Biochemist: A leucine sits on a strand at the binding site, with arginines and lysines nearby. It belongs to our target, the META domain-containing protein of a Flavobacteriaceae bacterium.

The target sequence is: MFKYIFISVLSLVTLKTCKIIPANLDNSQVKVAQAEVKGTWKVIHIQGIDSLSKKPTLTFDTENKRVNGNAGCNRYNATYTIKDSLITFGPALSTKMYCNNMNIEKQFLGLLKKVSYFKFENFNLVFLSTTSEKLLTLSAIEE

The starting 75-residue minibinder is: GYYQLNDLSEEELEEYGKYGVDYEDSLEYFENNPDFELLEEEEGFYIYYRKSKDVYIVIEEEDGIWYIEFYKYEQ

Backbone model:
């Protein structure tokens, strides 16, 4: 019986070029642009809201394809689907407590329904509409 | 009287969201689980009683967002 051992050895040798310098990888791009859609994020910009007195949070549950977090003072969750740069969110389920600045929560949850794409800008996750409008900008939560 | 619970775990809230508001199977979790008793049902508005936890659950939809509230009754 044959046993197969796959040894993947990839040696990259420099090609002869006149003076082509590979573009320097931005350290921030390497660390952030290679980040996956996972973990916990803080919303730092919401379309239509000039100033965030409270910043919603969003945590990806990649095993169950759901997000959860706090939309301000209320907790929420929703399903999501992701393929390449496409991401969509199902209907949100939120608790219903009164707090100040309920407009932030309503706008945040309402915009999630309109998200169709994502991209990374530096350290930020950006959610976009079908027409590439920036709806939400999120920063990774360190710690 | 009834008073609202605000101390649910993330796991509990996610459980209700995962099975309770999906458009195609939104109430199957409640309907197929004998721990829940449906008390009220209208378009976009539901009240369940969860027997094992002695908790009343109000679910309603407004502007494409589902809301959930939890209550206990104490004399």
């Amino acid at each position: 019986m044959f046993k197969y051992i796959f040894i993947s050895v990839l040696s990259l040798v420099t090609l002869k070029t006149c003076k082509i310098i590979p573009a320097n990888l931005d350290n921030s791009q390497v660390k952030v642009a290679q980040a996956e859609v996972k973990g916990t994020w803080k919303v730092i910009h919401i379309q239509g809201i000039d100033s965030l007195s409270k910043k919603p949070t969003l945590t990806f549950d990649t095993e169950n394809k759901r997000v959860n977090g706090n939309a301000g003072c209320n907790r929420y969750n929703a399903t999501y689907t992701i393929k390449d740069s496409l991401i969509t969110f199902g209907p949100a389920l939120s608790t219903k407590m009164y707090c100040n600045n309920m407009n932030i929560e309503k706008q945040f949850l309402g915009l999630l329904k309109k998200v169709s794409y994502f991209k990374f800008e530096n350290f930020n996750l950006v959610f976009l509409s079908t027409t590439s409008e920036k709806l939400l900008t999120l920063s990774a939560i360190e710690e | 009287g009834y008073y609202q619970l605000n101390d649910l775990s993330e796991e509990e809230l996610e459980e209700y969201g995962k099975y309770g508001v999906d458009y195609e199977d939104s109430l199957e979790y409640f309907e197929n689980n004998p721990d829940f008793e449906l008390l009220e049902e209208e378009e976009g508005f539901y009240i369940y009683y969860r027997k094992s936890k002695d908790v009343y659950i109000v679910i309603e939809e407004e502007d494409g967002i589902w809301y959930i509230e939890f209550y206990k009754y104490e004399q």

Structural biologist: Every structure and outcome here reflects a computational model's picture of the interface, and none is a laboratory measurement.

Biochemist: What happens on changing the binder's isoleucine 68 to asparagine?

Structural biologist: The mutant is predicted to bind worse. Ile68, in the binder's fifth strand, lies against target Leu93 and Thr95 and pairs its backbone with Ser94. With asparagine the model finds no reliable placement, suggesting that this spot needs a nonpolar side chain.

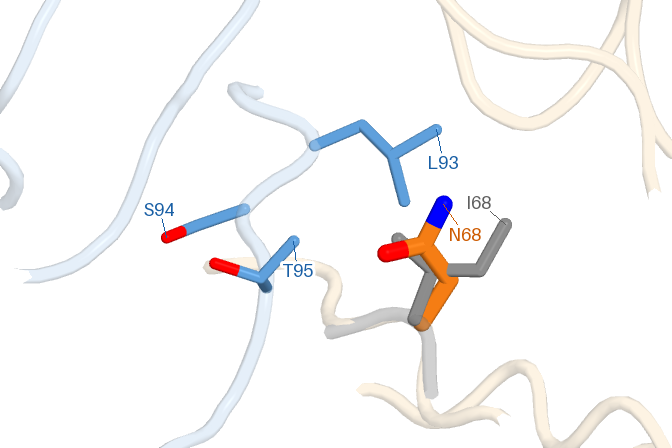
Isoleucine 68 to asparagine, with the old side chain gray, the new one orange, and target Leu93, Ser94 and Thr95 blue. Dashes in these pictures mark polar contacts in a single prediction; the discussion ignores those that don't recur across predictions.

Biochemist: And glutamate 14 to alanine, in the first helix?

Structural biologist: Predicted affinity is about the same, so the parent sequence, our best so far, stays. Glu14 only grazes target Asn68, and alanine makes no lasting contact. Binder Leu13 loses touch with target Thr95 at no evident cost.

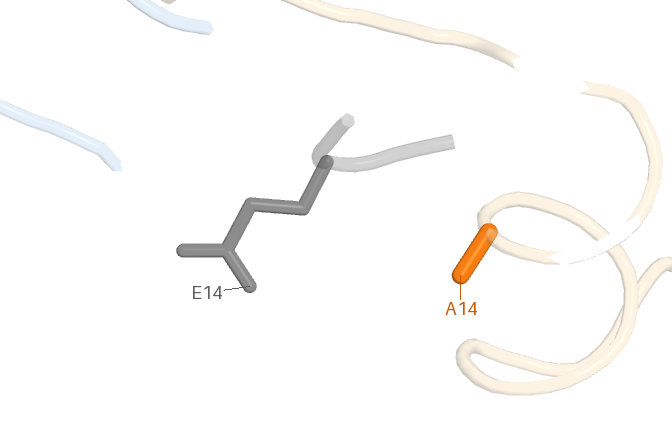
Glutamate 14 to alanine, with the old binder overlaid on the new pose and no target residue near enough to draw.

Biochemist: Tyrosine 67 to arginine, in the fifth strand?

Structural biologist: That is predicted to destabilize the complex. Tyr67 rests against target Ser94 and Lys96, whereas the mutant has no dependable pose. A positive charge beside that lysine may be unwelcome.

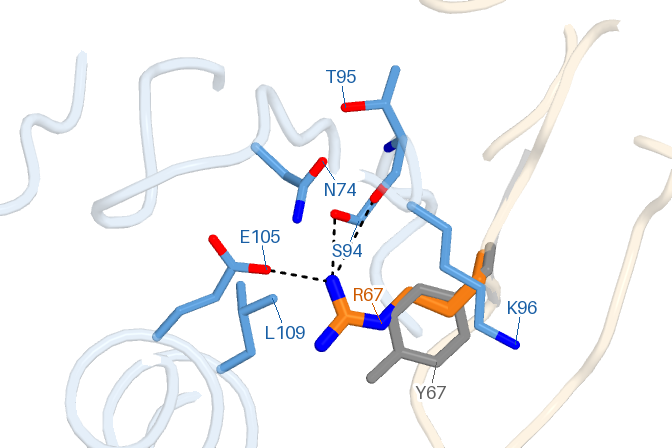
Tyrosine 67 to arginine, with target residues including Ser94, Thr95 and Lys96.

Biochemist: What about isoleucine 68 to lysine?

Structural biologist: Predicted affinity decreases, and the binder's placement becomes uncertain. Like asparagine, lysine brings a polar group to target Leu93 and Thr95, where hydrophobic packing probably matters.

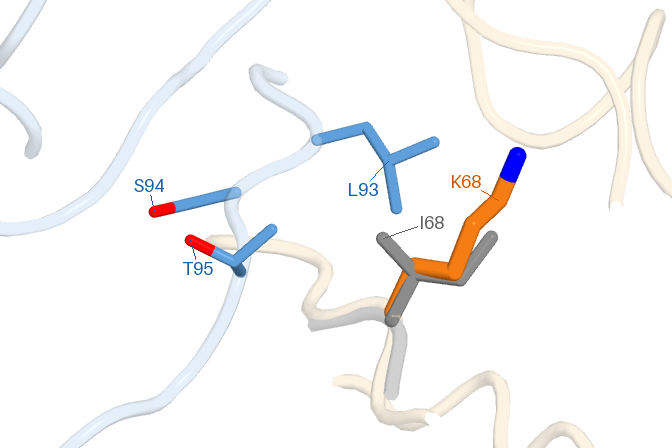
Isoleucine 68 to lysine, beside target Leu93, Ser94 and Thr95.

Biochemist: Isoleucine 65 to phenylalanine, on the same strand?

Structural biologist: By the model, this mutant is less likely to bind. Ile65 touches Leu109 in a target helix. The ring may fit poorly there, though there is no trustworthy pose to show it.

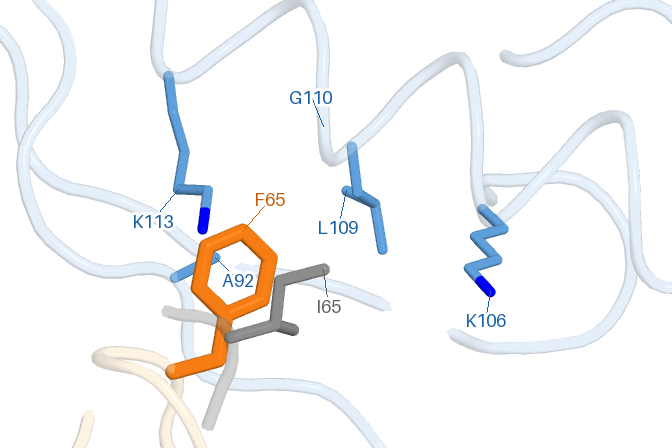
Isoleucine 65 to phenylalanine, near target Lys106, Leu109, Gly110 and Lys113.

Biochemist: Aspartate 63 to tryptophan, in the preceding loop?

Structural biologist: Predicted binding hardly changes. The salt bridge to target Lys106 disappears while the backbone hydrogen bond to Lys113 survives, so the charge pair seems dispensable.

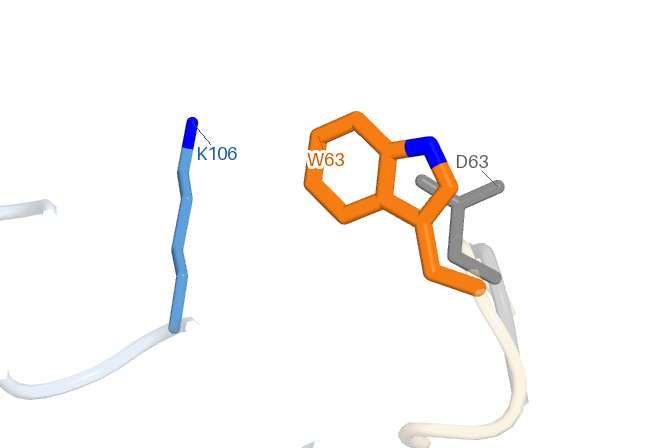
Aspartate 63 to tryptophan, beside target Lys106.

Biochemist: How does asparagine 6 to glutamate fare?

Structural biologist: It is predicted to bind worse. Asn6, in a binder loop, leans on target Met97, and with glutamate the model cannot settle on an arrangement. That contact alone does not explain why.

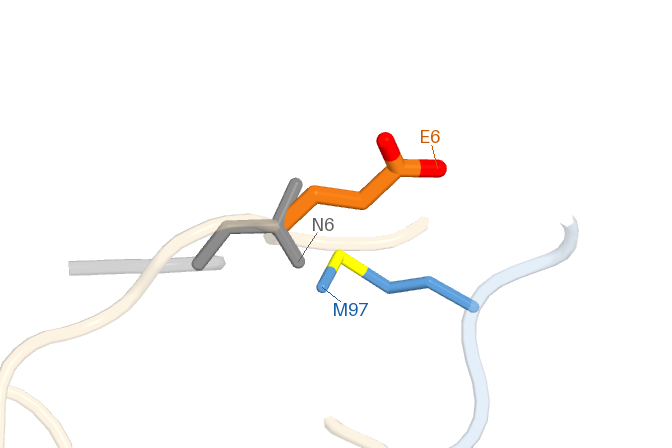
Asparagine 6 to glutamate, beside target Met97.

Biochemist: Glutamate 10 to phenylalanine, in the first helix?

Structural biologist: The modelled complex is about as stable as before. Both side chains lie against target Arg75, which can plausibly partner either an acid or an aromatic ring.

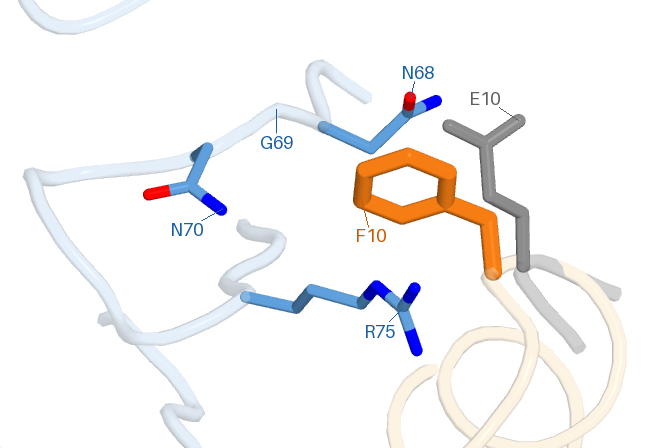
Glutamate 10 to phenylalanine, with target Asn68, Gly69, Asn70 and Arg75.

Biochemist: And glutamate 69 to tyrosine?

Structural biologist: Predicted affinity decreases. Glu69, on the fifth strand, lies along target Lys96, while tyrosine leaves the pose in doubt. Losing a negative charge near that lysine may be the cost.

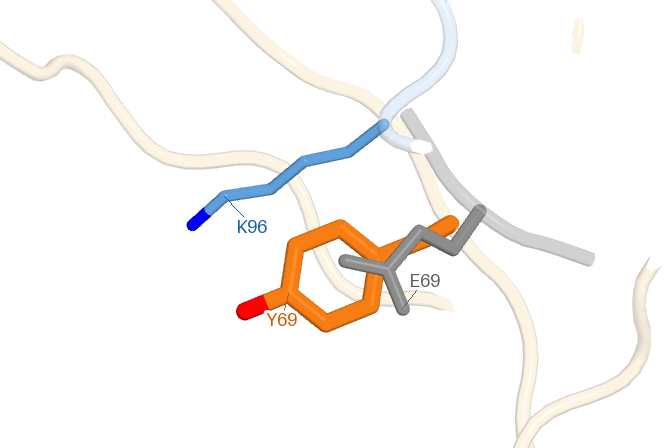
Glutamate 69 to tyrosine, beside target Lys96.

Biochemist: Lysine 18 to phenylalanine, in the loop after the first helix?

Structural biologist: This mutant is predicted to bind far better and becomes the parent sequence. Lys18 only brushes target Arg66, but the ring nestles against Arg75, Tyr76, Leu93 and Thr95. It probably buries nonpolar surface while removing a positive charge near arginines. Binder Val21 now meets target Arg66, and the backbones of binder Val21 and Asp22 hydrogen-bond to target Asn77. Binder Asn6 leaves target Met97.

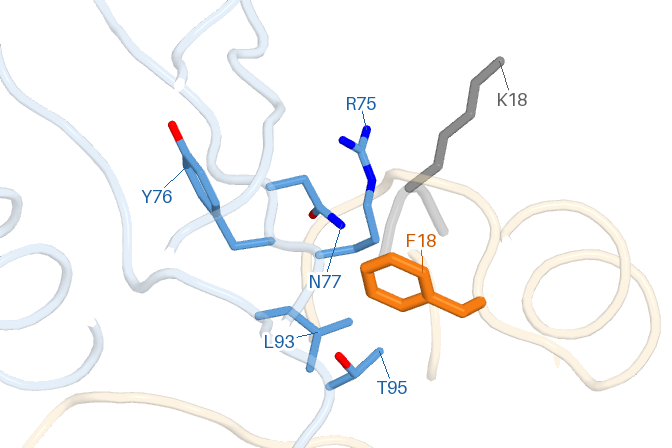
Lysine 18 to phenylalanine, with the old binder overlaid on the new pose, among target Arg75, Tyr76, Asn77, Leu93 and Thr95.

Biochemist: Glutamine 4 to asparagine, in the first strand?

Structural biologist: Predicted affinity decreases sharply. Gln4 hydrogen-bonds to the backbone of target Lys96, and asparagine, one methylene shorter, apparently cannot reach. Binder Phe18 gains contacts, but Leu13 loses target Thr95, and binder Val21 loses target Arg66 and Asn77.

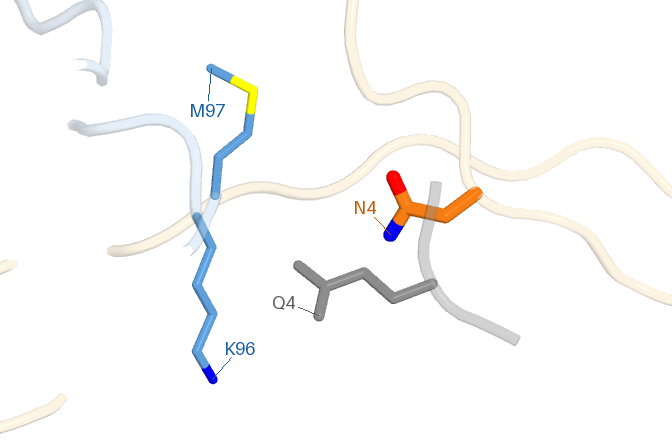
Glutamine 4 to asparagine, near target Lys96 and Met97.

Biochemist: What does isoleucine 65 to phenylalanine do in this parent sequence?

Structural biologist: It is predicted to destabilize the complex greatly. The ring touches target Gly110 as well as Leu109, and the backbone of binder Gly64 bonds to target Lys113. However, binder Gln4, Val21 and Asp22 lose their hydrogen bonds to the target, so the extra bulk may disturb the fit farther away.

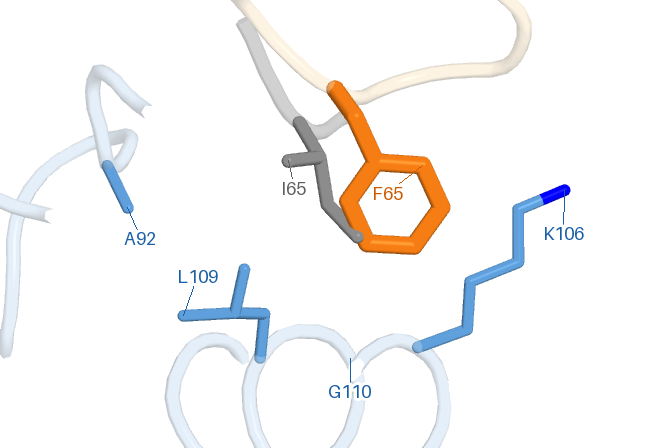
Isoleucine 65 to phenylalanine, with target Ala92, Lys106, Leu109 and Gly110.

Biochemist: Phenylalanine 18 to leucine?

Structural biologist: The model makes this mutant far less likely to bind. Of the ring's target partners, leucine keeps only Leu93. Binder Val21 and Asp22 lose their bonds to target Asn77, although binder Asn6 regains target Met97. The ring's breadth seems to matter beyond being hydrophobic.

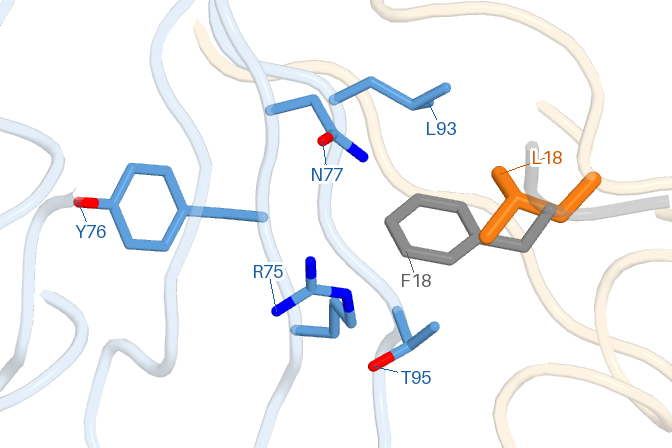
Phenylalanine 18 to leucine, among target Arg75, Tyr76, Asn77, Leu93 and Thr95.

Biochemist: Valine 21 to glycine, in the same loop?

Structural biologist: Predicted affinity increases, and the substitution joins Phe18 in the parent sequence. Glycine keeps the backbone hydrogen bond to target Asn77 but gives up the packing against Arg66, and binder Asp22 loses its bond to target Asn77. Those losses do not explain a gain; perhaps glycine relieves strain in the loop.

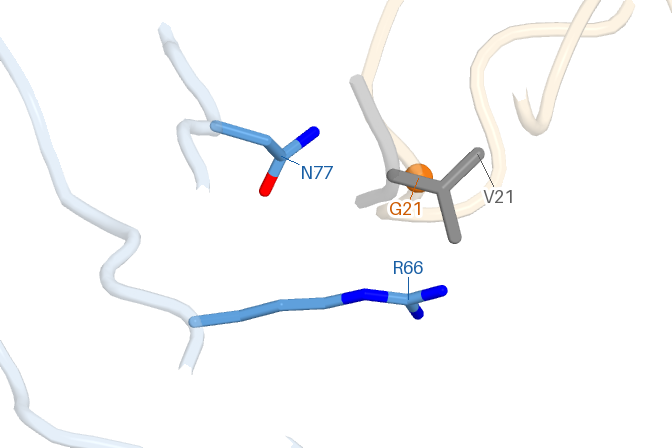
Valine 21 to glycine, beside target Arg66 and Asn77.

Biochemist: Tyrosine 23 to leucine, in the second helix?

Structural biologist: It is predicted to bind about equally well. Tyrosine skims target Pro91 and Leu93, and leucine skims only the latter. The salt bridge from binder Glu60 to target Lys96 drops out without apparent penalty.

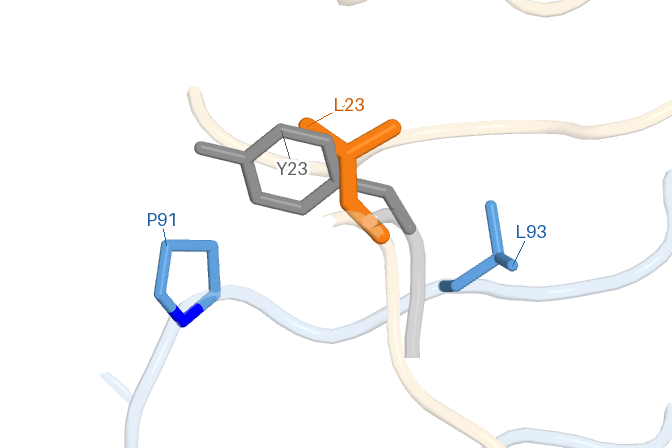
Tyrosine 23 to leucine, near target Pro91 and Leu93.

Biochemist: And glutamine 4 to arginine?

Structural biologist: Predicted affinity holds level, so Gln4 stays. Arginine preserves the hydrogen bond to the backbone of target Lys96, consistent with a need for reach. Binder Glu60 again loses its salt bridge.

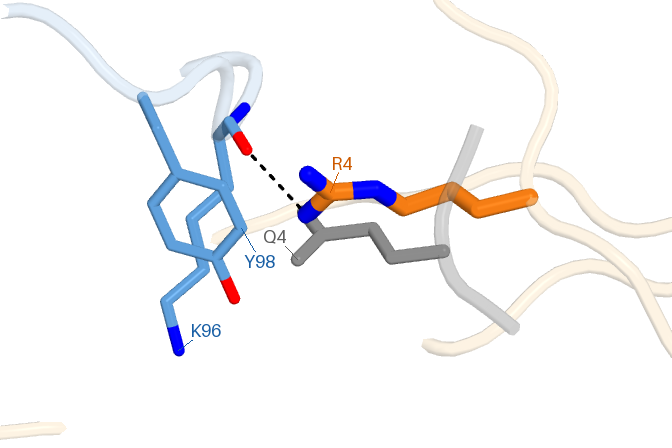
Glutamine 4 to arginine, near target Lys96 and Tyr98.

Biochemist: Aspartate 22 to serine?

Structural biologist: That substitution is predicted to destabilize the complex. This loop aspartate lightly touches target Asn77, Thr79 and Leu93. Serine brushes only the last two, while binder Asn6 picks up target Met97. Such faint changes leave the cause unclear.

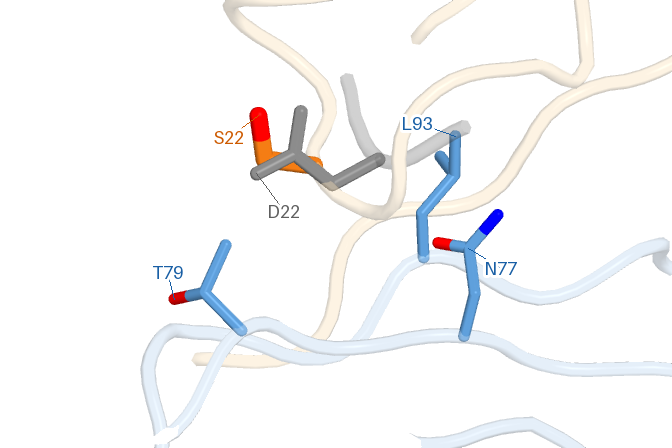
Aspartate 22 to serine, with target Asn77, Thr79 and Leu93.

Biochemist: What about glycine 20 to serine?

Structural biologist: The mutant is predicted to bind much worse. Gly20 just reaches target Asn77, serine also grazes Arg66, and binder Asn6 again meets target Met97. The contacts explain little, but the loop may need a backbone shape that glycine adopts most easily.

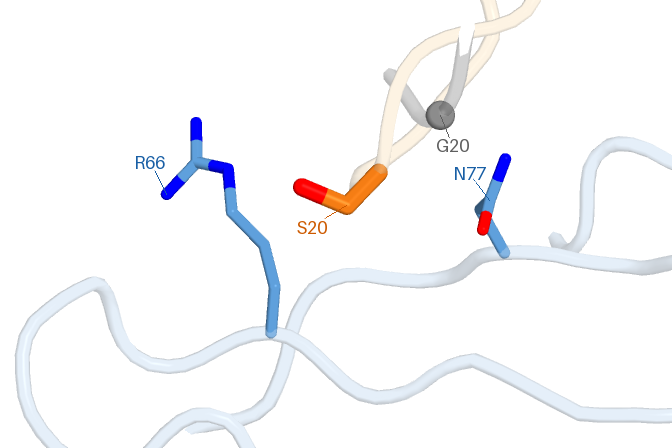
Glycine 20 to serine, beside target Arg66 and Asn77.

Biochemist: Glutamate 10 to aspartate?

Structural biologist: Predicted affinity is essentially unchanged. Aspartate keeps the salt bridge to target Arg75 without glutamate's packing, and the pose shifts. Binder Leu8 and Leu13 gain contacts with that arginine, and binder Asn6 with target Met97, perhaps offsetting the lost salt bridge between binder Asp25 and target Arg66.

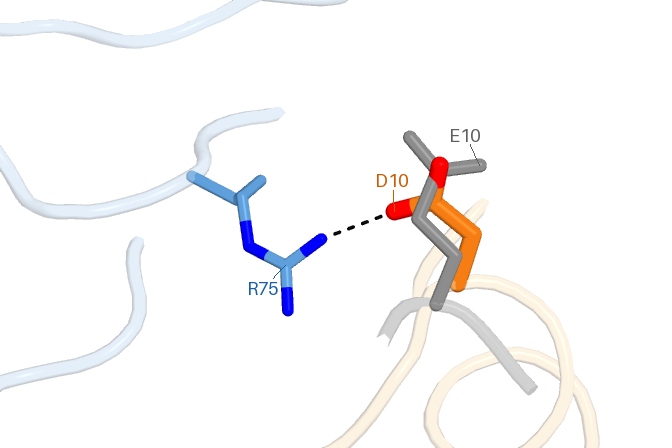
Glutamate 10 to aspartate, with the old binder overlaid on the new pose, beside target Arg75.

Biochemist: Which design comes out best overall?

Structural biologist: The one carrying lysine 18 to phenylalanine and valine 21 to glycine. It is predicted to bind far better than the start, with a confidently modelled interface.

Its sequence is: GYYQLNDLSEEELEEYGFYGGDYEDSLEYFENNPDFELLEEEEGFYIYYRKSKDVYIVIEEEDGIWYIEFYKYEQ

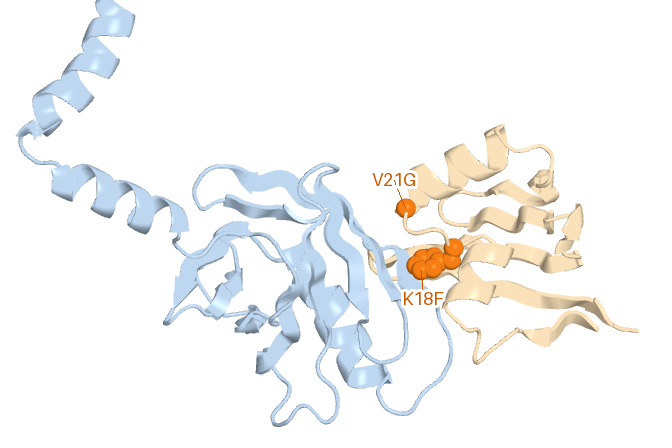
The whole final complex, with the target pale blue, the binder pale orange, and the substituted positions 18 and 21 as orange spheres.

Biochemist: So what does this target want from a binder?

Structural biologist: The predictions favor a strand that pairs with the target's backbone, as binder Trp66 and Ile68 do along target Ala92, Ser94 and Lys96. On that strand they prefer isoleucine at 65 against target Leu109, a nonpolar residue at 68 against target Leu93 and Thr95, and Tyr67 and Glu69 beside target Lys96.

They also favor an aromatic ring at binder position 18, spanning target Arg75, Tyr76, Leu93 and Thr95, with glycines at 20 and 21 and aspartate at 22 in the same loop. Position 4 seems to need a long hydrogen-bond donor. Binder positions 10, 14, 23 and 63 tolerate the substitutions tried.

The predictions argue against polar side chains at 68, a bulky ring at 65, arginine at 67, tyrosine at 69, glutamate at 6, serine at 20 or 22, and smaller side chains at 4 or 18.